Designing a minibinder against an Acinetobacter polyketide cyclase family protein

This site asks a helical binder to satisfy different kinds of chemistry side by side. Its loops present proline rings, a tyrosine and exposed peptide backbone, while the neighbouring surface mixes hydrophobic side chains with amides and charges of both signs. The target is an Acinetobacter protein of the polyketide cyclase/dehydrase and lipid transport family. All structures and binding effects here are computed, and would need experiments to confirm them.

The target sequence is: MNNKLKTLTFSYSIKIPKESFPLIWKHWNDIANWSNWDKGLLETQSDGNKIKLGKNINILPYGAPDLISAYVTSFIDGQHFTTTSYTPIGAMSIGHSLIEKGAACPDDRVEHTLCIQPHDYEFFKDKIWENLKQNIVQSVNNLVEITKKS

The starting binder, 69 residues long, is: DAEFVRKAKAYLGNMEYFLRQAERLVENGEDDEEDRKQFKRYLLYLAILAENLVDVVKKYVAEVAEEEQ

Computed backbone of the complex, before any changes:
Amino acid sequence: MNNKLKTLTFSYSIKIPKESFPLIWKHWNDIANWSNWDKGLLETQSDGNKIKLGKNINILPYGAPDLISAYVTSFIDGQHFTTTSYTPIGAMSIGHSLIEKGAACPDDRVEHTLCIQPHDYEFFKDKIWENLKQNIVQSVNNLVEITKKS
Amino acid sequence: DAEFVRKAKAYLGNMEYFLRQAERLVENGEDDEEDRKQFKRYLLYLAILAENLVDVVKKYVAEVAEEEQ
């Protein structure tokens, strides 16, 4: 029996004060300026800045040969959204969550979750995955740092 | 500097990926029209990324040179 996973998933979260949630939400909605905290992005394009279900966001990551169309596939106003894209390397989803303290979580947190189904799992896991995980970590850290300076 | 290394790794990793996919088409594919189209696409991606990587490197080198003066 051999259960090989074709999907790679990584989440990173940081505790933040709940009063910072609106500021995080504001930065997420400021789509044109995502490169201020996501240093893996050269550019983002969208028709307006407001996140909503079904919205198209075109991104140009460093290392991509062309713009990638991403769509908002999950949305809970003020709490969560997920972008989903099909890339030459594989299918990718990035979740963005504001998590309130409660029974399942002992503190208020901001979280990004990366899920990818790579076309070449072994190559991606060995050569690309660590760099993408580091970008997620840096993005969340940068977002929190920005809220401290405002 | 750590940000530059991450950017460079993104280009290099994806360039290696596309070259590997082109290699697989040569090793395993029939010489048909679909495979030839896909092979050319992988080479185009490789060329685009190589050009973009050069630009990223040149920009970084110029920035470092300014700080040392």

The binder's first helix runs from target Lys39 and Gln138, past Tyr62, to Phe123 and Asp120. Its second helix lies against the target loop spanning Tyr62 to Pro65. Each mutant carries changes to the binder and is compared with the parent sequence, meaning the best design so far.

The mutant with arginine 6 to histidine and tyrosine 11 to threonine is predicted to engage the target far less strongly than the parent sequence. On the first helix, Arg6 lies against target Asn131 and hydrogen bonds to Gln138, while Tyr11 covers target Tyr62 and Gly63. Both replacements are shorter and may fail to reach, but the mutant cannot be placed reliably on the target. The parent stays.

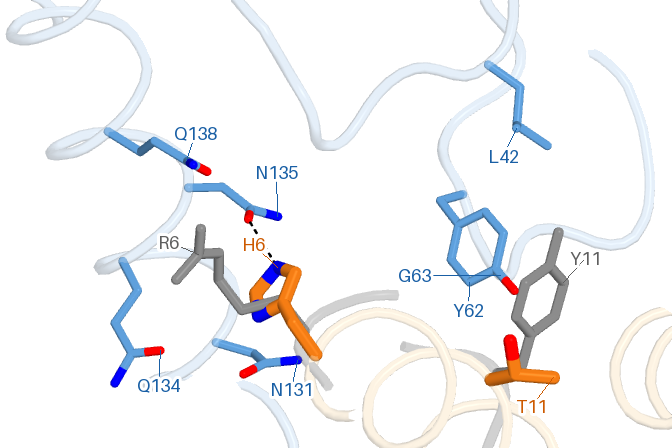
Arginine 6 to histidine and tyrosine 11 to threonine, with old side chains gray, new ones orange, and target residues including Tyr62, Asn131 and Gln138 blue. Only one of the repeated predictions is pictured each time, with dashes for its possible hydrogen bonds; the text follows the consensus of the predictions, so the two can differ.

After arginine 6 to asparagine and lysine 7 to glutamine, predicted binding remains comparable. Asn6 keeps the backbone hydrogen bond to target Asn131 but loses arginine's other contacts. Gln7 still rests on target Tyr62 and adds a hydrogen bond to the Lys39 backbone, and binder Ala10 now meets that tyrosine too. Gains and losses may cancel, and neither change is kept.

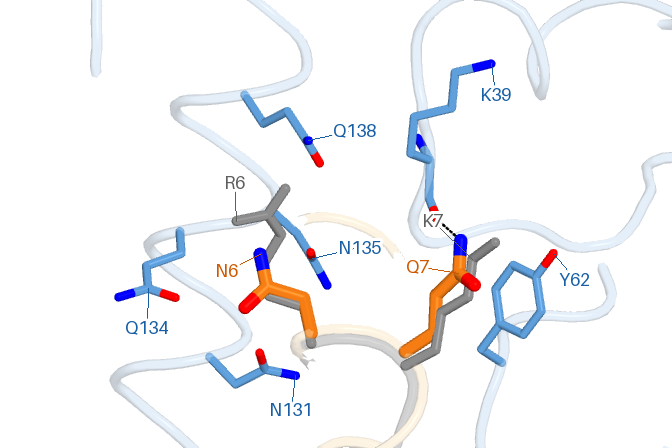
Arginine 6 to asparagine and lysine 7 to glutamine, near target Lys39, Tyr62 and Asn131.

Should isoleucine 48 to threonine and asparagine 52 to arginine be adopted, the target is expected to be held about equally tightly. On the second helix, Thr48 touches target Pro65 as isoleucine does. Asn52 only grazes target Ala64, whereas the longer arginine hydrogen bonds to the backbone of Ala64 and Pro65. The pair brings no net gain and is set aside.

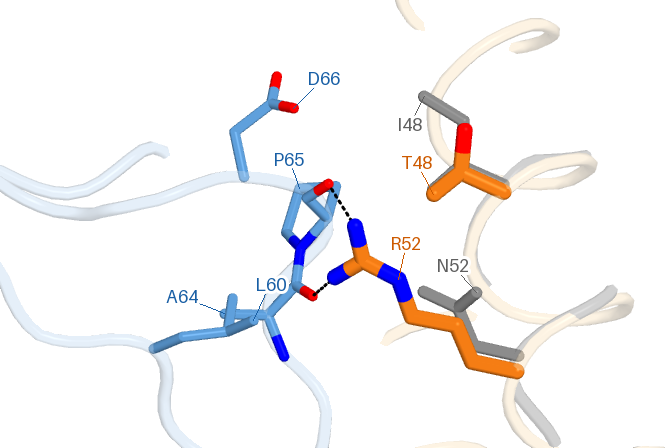
Isoleucine 48 to threonine and asparagine 52 to arginine, beside target Ala64 and Pro65.

For glutamine 21 to arginine with isoleucine 48 to leucine, the model expects binding to fall. Gln21, on the first helix, hydrogen bonds to target Asp120, but arginine merely brushes His119 and Asp120 despite its suitable charge. Leu48 keeps target Pro65, while binder Phe18 loses it. These losses may outweigh a new bond from binder Asn52 to the target's Ala64 backbone. The parent is unchanged.

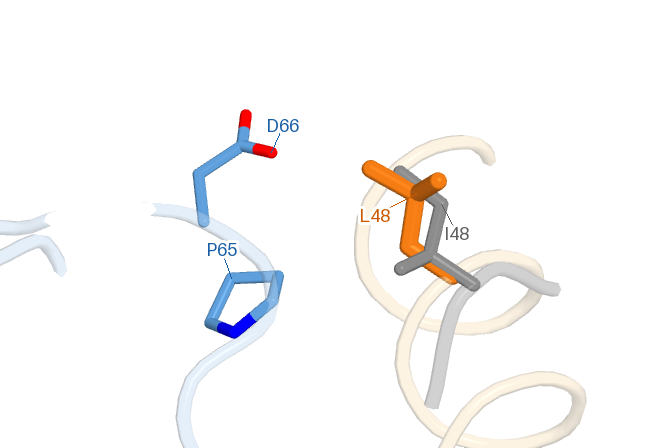
Isoleucine 48 to leucine, beside target Pro65 and Asp66.

In this binder, leucine 49 to glutamine with asparagine 52 to methionine sharply reduces predicted binding. Leu49 lies across target Gly63, Ala64 and Pro65, while Asn52 hardly reaches that loop. Putting an amide into a nonpolar contact is plausibly costly, but with no dependable model of the complex, the methionine cannot be excused. Both are dropped.

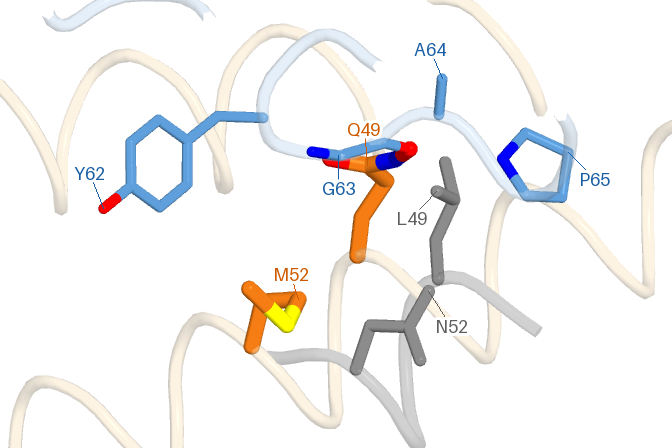
Leucine 49 to glutamine and asparagine 52 to methionine, with target Tyr62 through Pro65.

Changing arginine 20 to histidine and asparagine 52 to arginine is predicted to roughly preserve the parent's affinity. On the first helix, His20 stays against target Phe123 but gives up the salt bridge to Asp120. Arg52 again finds the backbone of target Ala64. Either one effect offsets the other or both are small, and the parent stands.

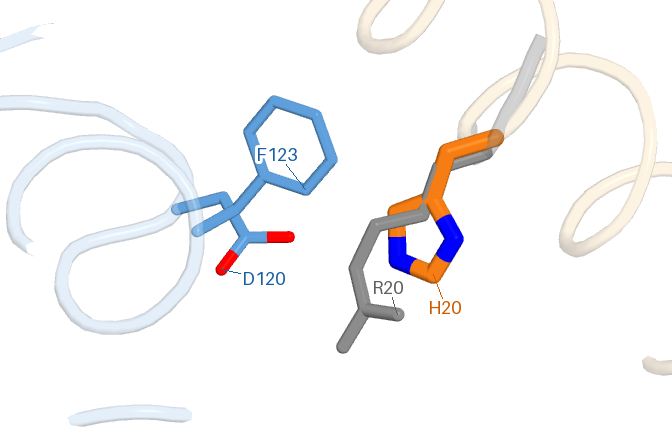
Arginine 20 to histidine, with target Asp120 and Phe123.

The mutant with arginine 6 to glutamine and glycine 13 to serine is modelled as engaging the target about as strongly as the parent sequence. Gln6 loses the packing against target Asn131 but retains the hydrogen bonds to Asn131 and Gln138, which may suffice here. Midway along the first helix, Ser13 only skims target Phe123, Lys127 and Ile128, adding little over glycine. Neither is retained.

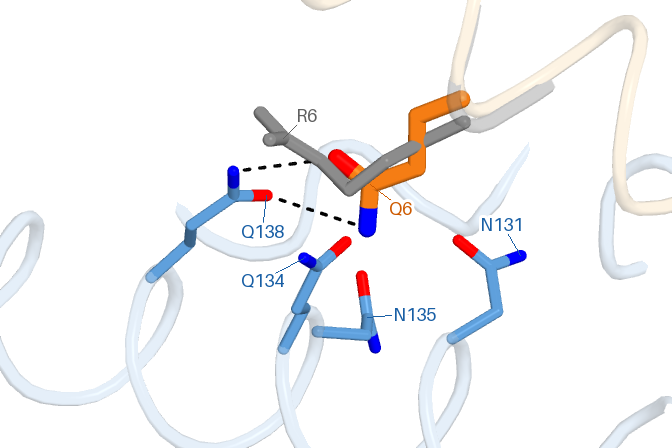
Arginine 6 to glutamine, facing target Asn131 and Gln138.

After lysine 7 to glutamine and phenylalanine 18 to tyrosine, predicted binding improves. Gln7 again adds a hydrogen bond to the target's Lys39 backbone while staying on Tyr62. Tyr18 keeps phenylalanine's place against target Pro65 and Pro88, a natural pairing of aromatic and proline rings, with no new bond evident from its hydroxyl. Binder Ala10, Asn14 and Glu16 also gain packing against target Tyr62, Gly63 and Lys127, respectively, suggesting a better seated helix. The credit belongs to the pair, and this mutant becomes the parent sequence.

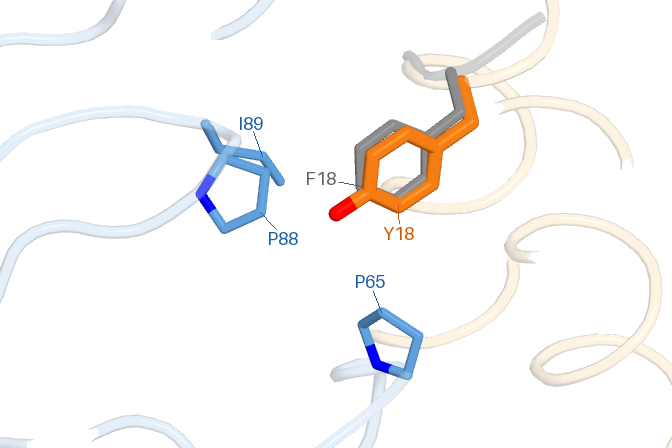
Phenylalanine 18 to tyrosine, with target Pro65, Pro88 and Ile89.

Should glutamate 3 to isoleucine and tyrosine 11 to isoleucine be adopted, the target is expected to be held far more weakly. Near the binder's amino terminus, Glu3 rests against target Lys39, where a negative charge seems well suited, and Tyr11 covers target Tyr62 and Gly63. No trustworthy bound structure emerges to show which replacement does the damage, and the mutant is discarded.

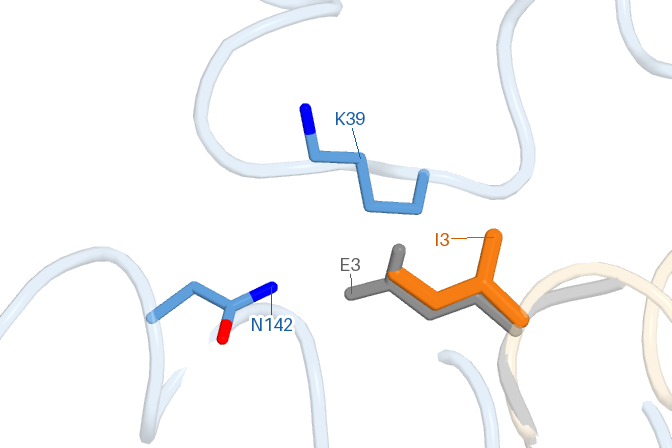
Glutamate 3 to isoleucine, overlaid on the parent's pose, near target Lys39 and Asn142.

For glutamate 16 to asparagine with arginine 24 to histidine, the model expects binding to fall steeply. These first-helix residues form salt bridges, Glu16 with target Lys127 and Arg24 with target Asp120. Shorter, largely neutral side chains would presumably forfeit both, although the mutant's position on the target is too uncertain to check. The parent keeps its charges.

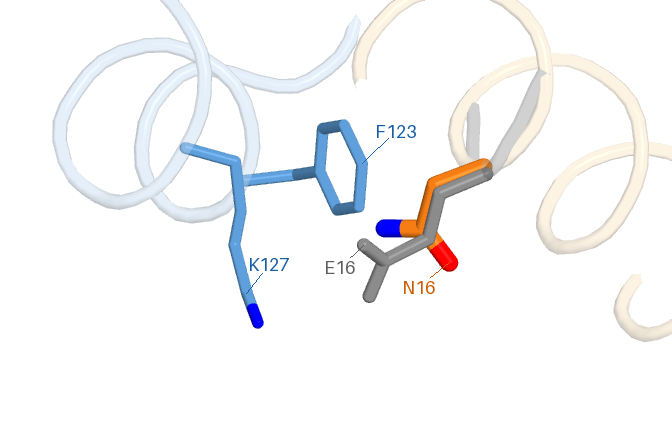
Glutamate 16 to asparagine, overlaid on the parent's pose, with target Phe123 and Lys127.

In this binder, arginine 6 to leucine with tyrosine 45 to phenylalanine greatly reduces computed binding. Arg6 lies along target Asn131, Gln134 and Gln138; leucine keeps the backbone hydrogen bond but packs only against Gln134. On the second helix, Phe45 holds target Pro65 and adds Pro88. A branched hydrocarbon probably suits that row of amides poorly, though the missing tyrosine hydroxyl could matter too. Neither change goes forward.

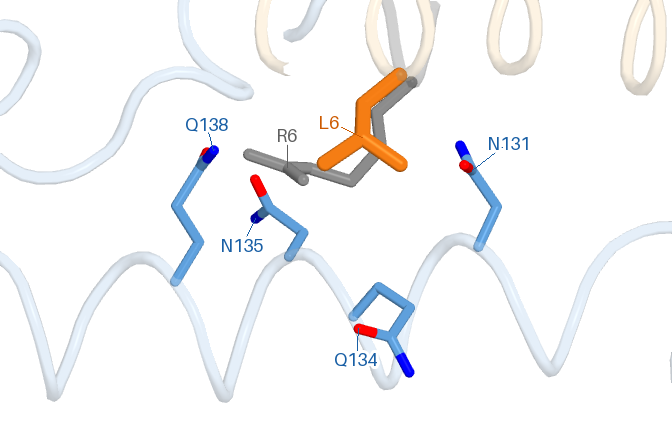
Arginine 6 to leucine, facing target Asn131, Gln134 and Gln138.

Changing glutamate 16 to lysine and tyrosine 17 to arginine is predicted to reduce affinity far below the parent's. The first change puts a positive charge opposite target Lys127. The second removes a ring that sits on target Ile89 and Phe123, from a residue that also hydrogen bonds to the Pro88 backbone. Repulsion and lost hydrophobic cover are reasonable inferences, but no convincing complex is available to test them. The parent stays.

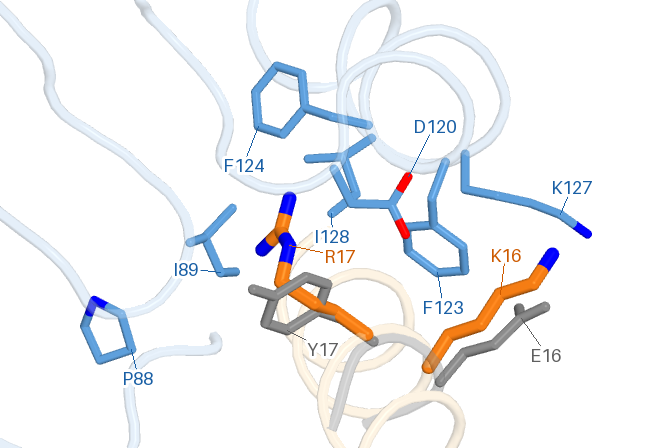
Glutamate 16 to lysine and tyrosine 17 to arginine, overlaid on the parent's pose, with target Ile89, Phe123 and Lys127.

The mutant with lysine 9 to methionine and arginine 24 to valine is predicted to engage the target much less strongly than the parent sequence. Lys9, on the first helix, leans on target Asn131, and valine cannot replace Arg24's salt bridge to target Asp120. This mutant also lacks a reliable placement and is dropped. Both mutants without Arg24 fare badly, which implicates that bridge without isolating it.

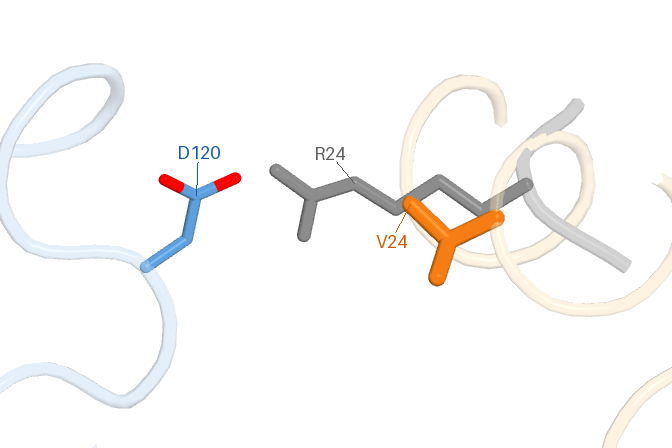
Arginine 24 to valine, opposite target Asp120.

After arginine 6 to glutamine and glutamine 7 back to lysine, predicted binding deteriorates. Gln6 hydrogen bonds to target Gln138 but lacks arginine's packing, and Lys7 loses the bond to the target's Lys39 backbone. Binder Lys9 and Ala10 also come off target Asn131 and Tyr62. Since Gln6 is tolerated alongside Ser13 in the starting background, suspicion leans toward the loss of Gln7. The parent is retained.

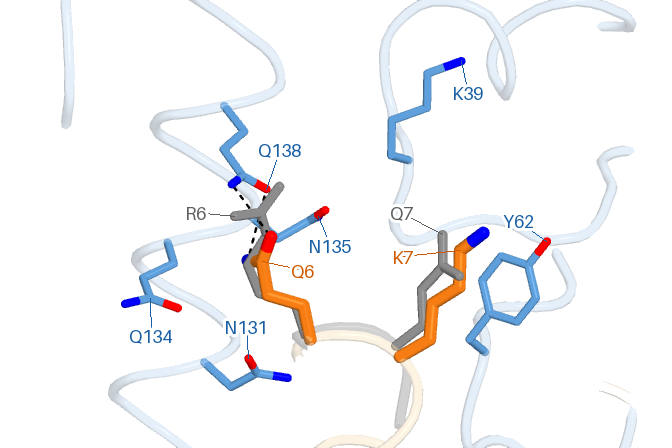
Arginine 6 to glutamine and glutamine 7 to lysine, near target Lys39, Tyr62 and Gln138.

Should tyrosine 11 to isoleucine and asparagine 52 to arginine be adopted, the target is expected to be held more tightly. Ile11 keeps target Tyr62 and releases Gly63. Arg52 now lies against target Leu42 and Tyr62 and hydrogen bonds to the backbone of Pro61, Tyr62 and Ala64, a good use of a guanidinium group's donors. Binder Ala10 and Leu49 give up contact with target Tyr62 and Ala64, respectively. With Tyr11 present, mutants carrying Arg52 show no gain, so the smaller isoleucine may open room for the arginine. That is an inference, since the backgrounds also differ elsewhere. Ile11 is evidently tolerable in this setting, so its earlier poor showing may reflect the loss of Glu3 or the absence of Arg52. This mutant becomes the parent sequence.

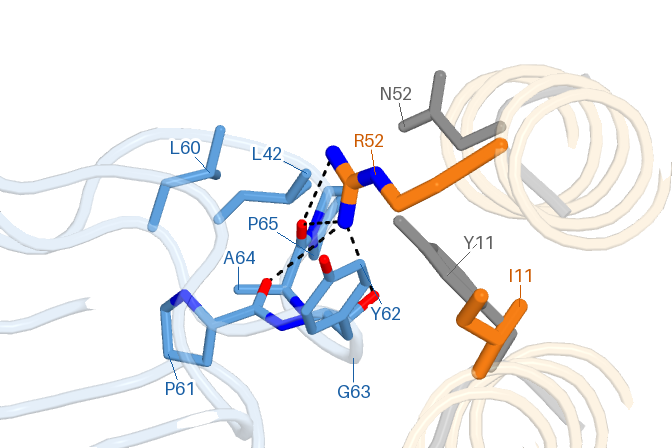
Tyrosine 11 to isoleucine and asparagine 52 to arginine, with target Leu42, Pro61, Tyr62 and Ala64.

For arginine 6 to asparagine with isoleucine 48 to threonine, the model expects binding to fall. Asn6 hydrogen bonds to target Gln138 but loses the bond to Asn131 and the packing along that helix. Thr48 still touches target Pro65, though it offers less nonpolar surface. Each change appears earlier in a neutral mutant, where its partner may mask a cost. Both are set aside.

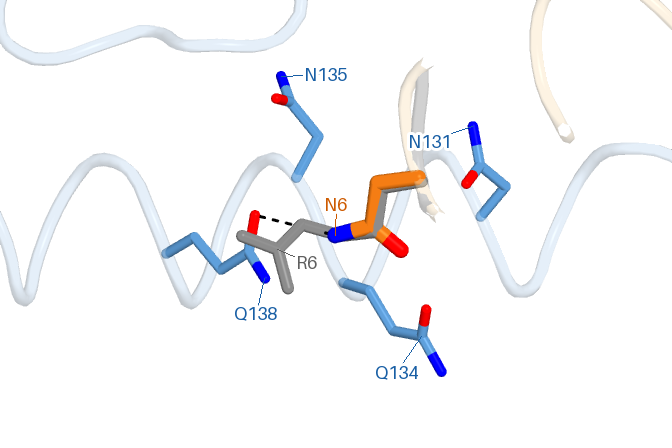
Arginine 6 to asparagine, facing target Asn131, Gln134 and Gln138.

Changing arginine 20 to histidine and asparagine 28 to serine is predicted to leave affinity close to the parent's. His20 remains on target Phe123 and replaces the salt bridge to Asp120 with a hydrogen bond. Binder position 28, farther along the first helix, makes no lasting contact as either residue. Histidine again seems acceptable at position 20, but the parent stands.

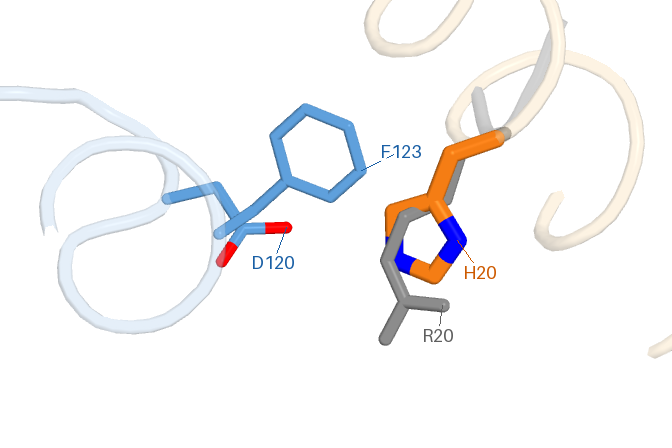
Arginine 20 to histidine, beside target Asp120 and Phe123.

The best design overall carries lysine 7 to glutamine, tyrosine 11 to isoleucine, phenylalanine 18 to tyrosine and asparagine 52 to arginine. It is predicted to bind far better than the starting binder, with a confidently modelled interface.

Its sequence is: DAEFVRQAKAILGNMEYYLRQAERLVENGEDDEEDRKQFKRYLLYLAILAERLVDVVKKYVAEVAEEEQ

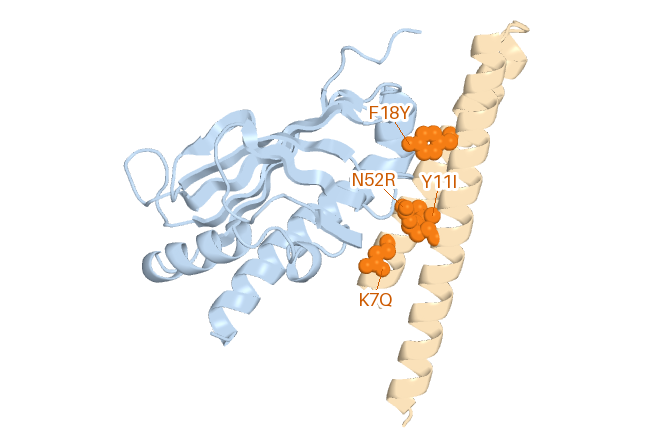
The final complex, with the target pale blue, the binder pale orange and side chains that differ from the start as orange spheres.

Because the changes all come in pairs, preferences at single positions remain inferences. The predictions favor a binder that hydrogen bonds to the target's exposed backbone while packing around its Tyr62, using glutamine at position 7 and arginine at 52 together with isoleucine at 11. They favor aromatic rings at binder positions 17 and 18 over target Pro65, Pro88, Ile89 and Phe123, with binder Tyr45, Ile48 and Leu49 covering the Gly63 to Pro65 stretch of the target. Charges are best matched, with binder Glu16 opposite target Lys127, binder Arg24 opposite target Asp120, and perhaps binder Glu3 beside target Lys39. Binder position 6 does best with a long polar side chain, arginine being the safest, while position 20 accepts histidine. The predictions argue against short or purely hydrophobic residues at 6, a polar residue at 49, and removing or reversing the charges at 16 and 24.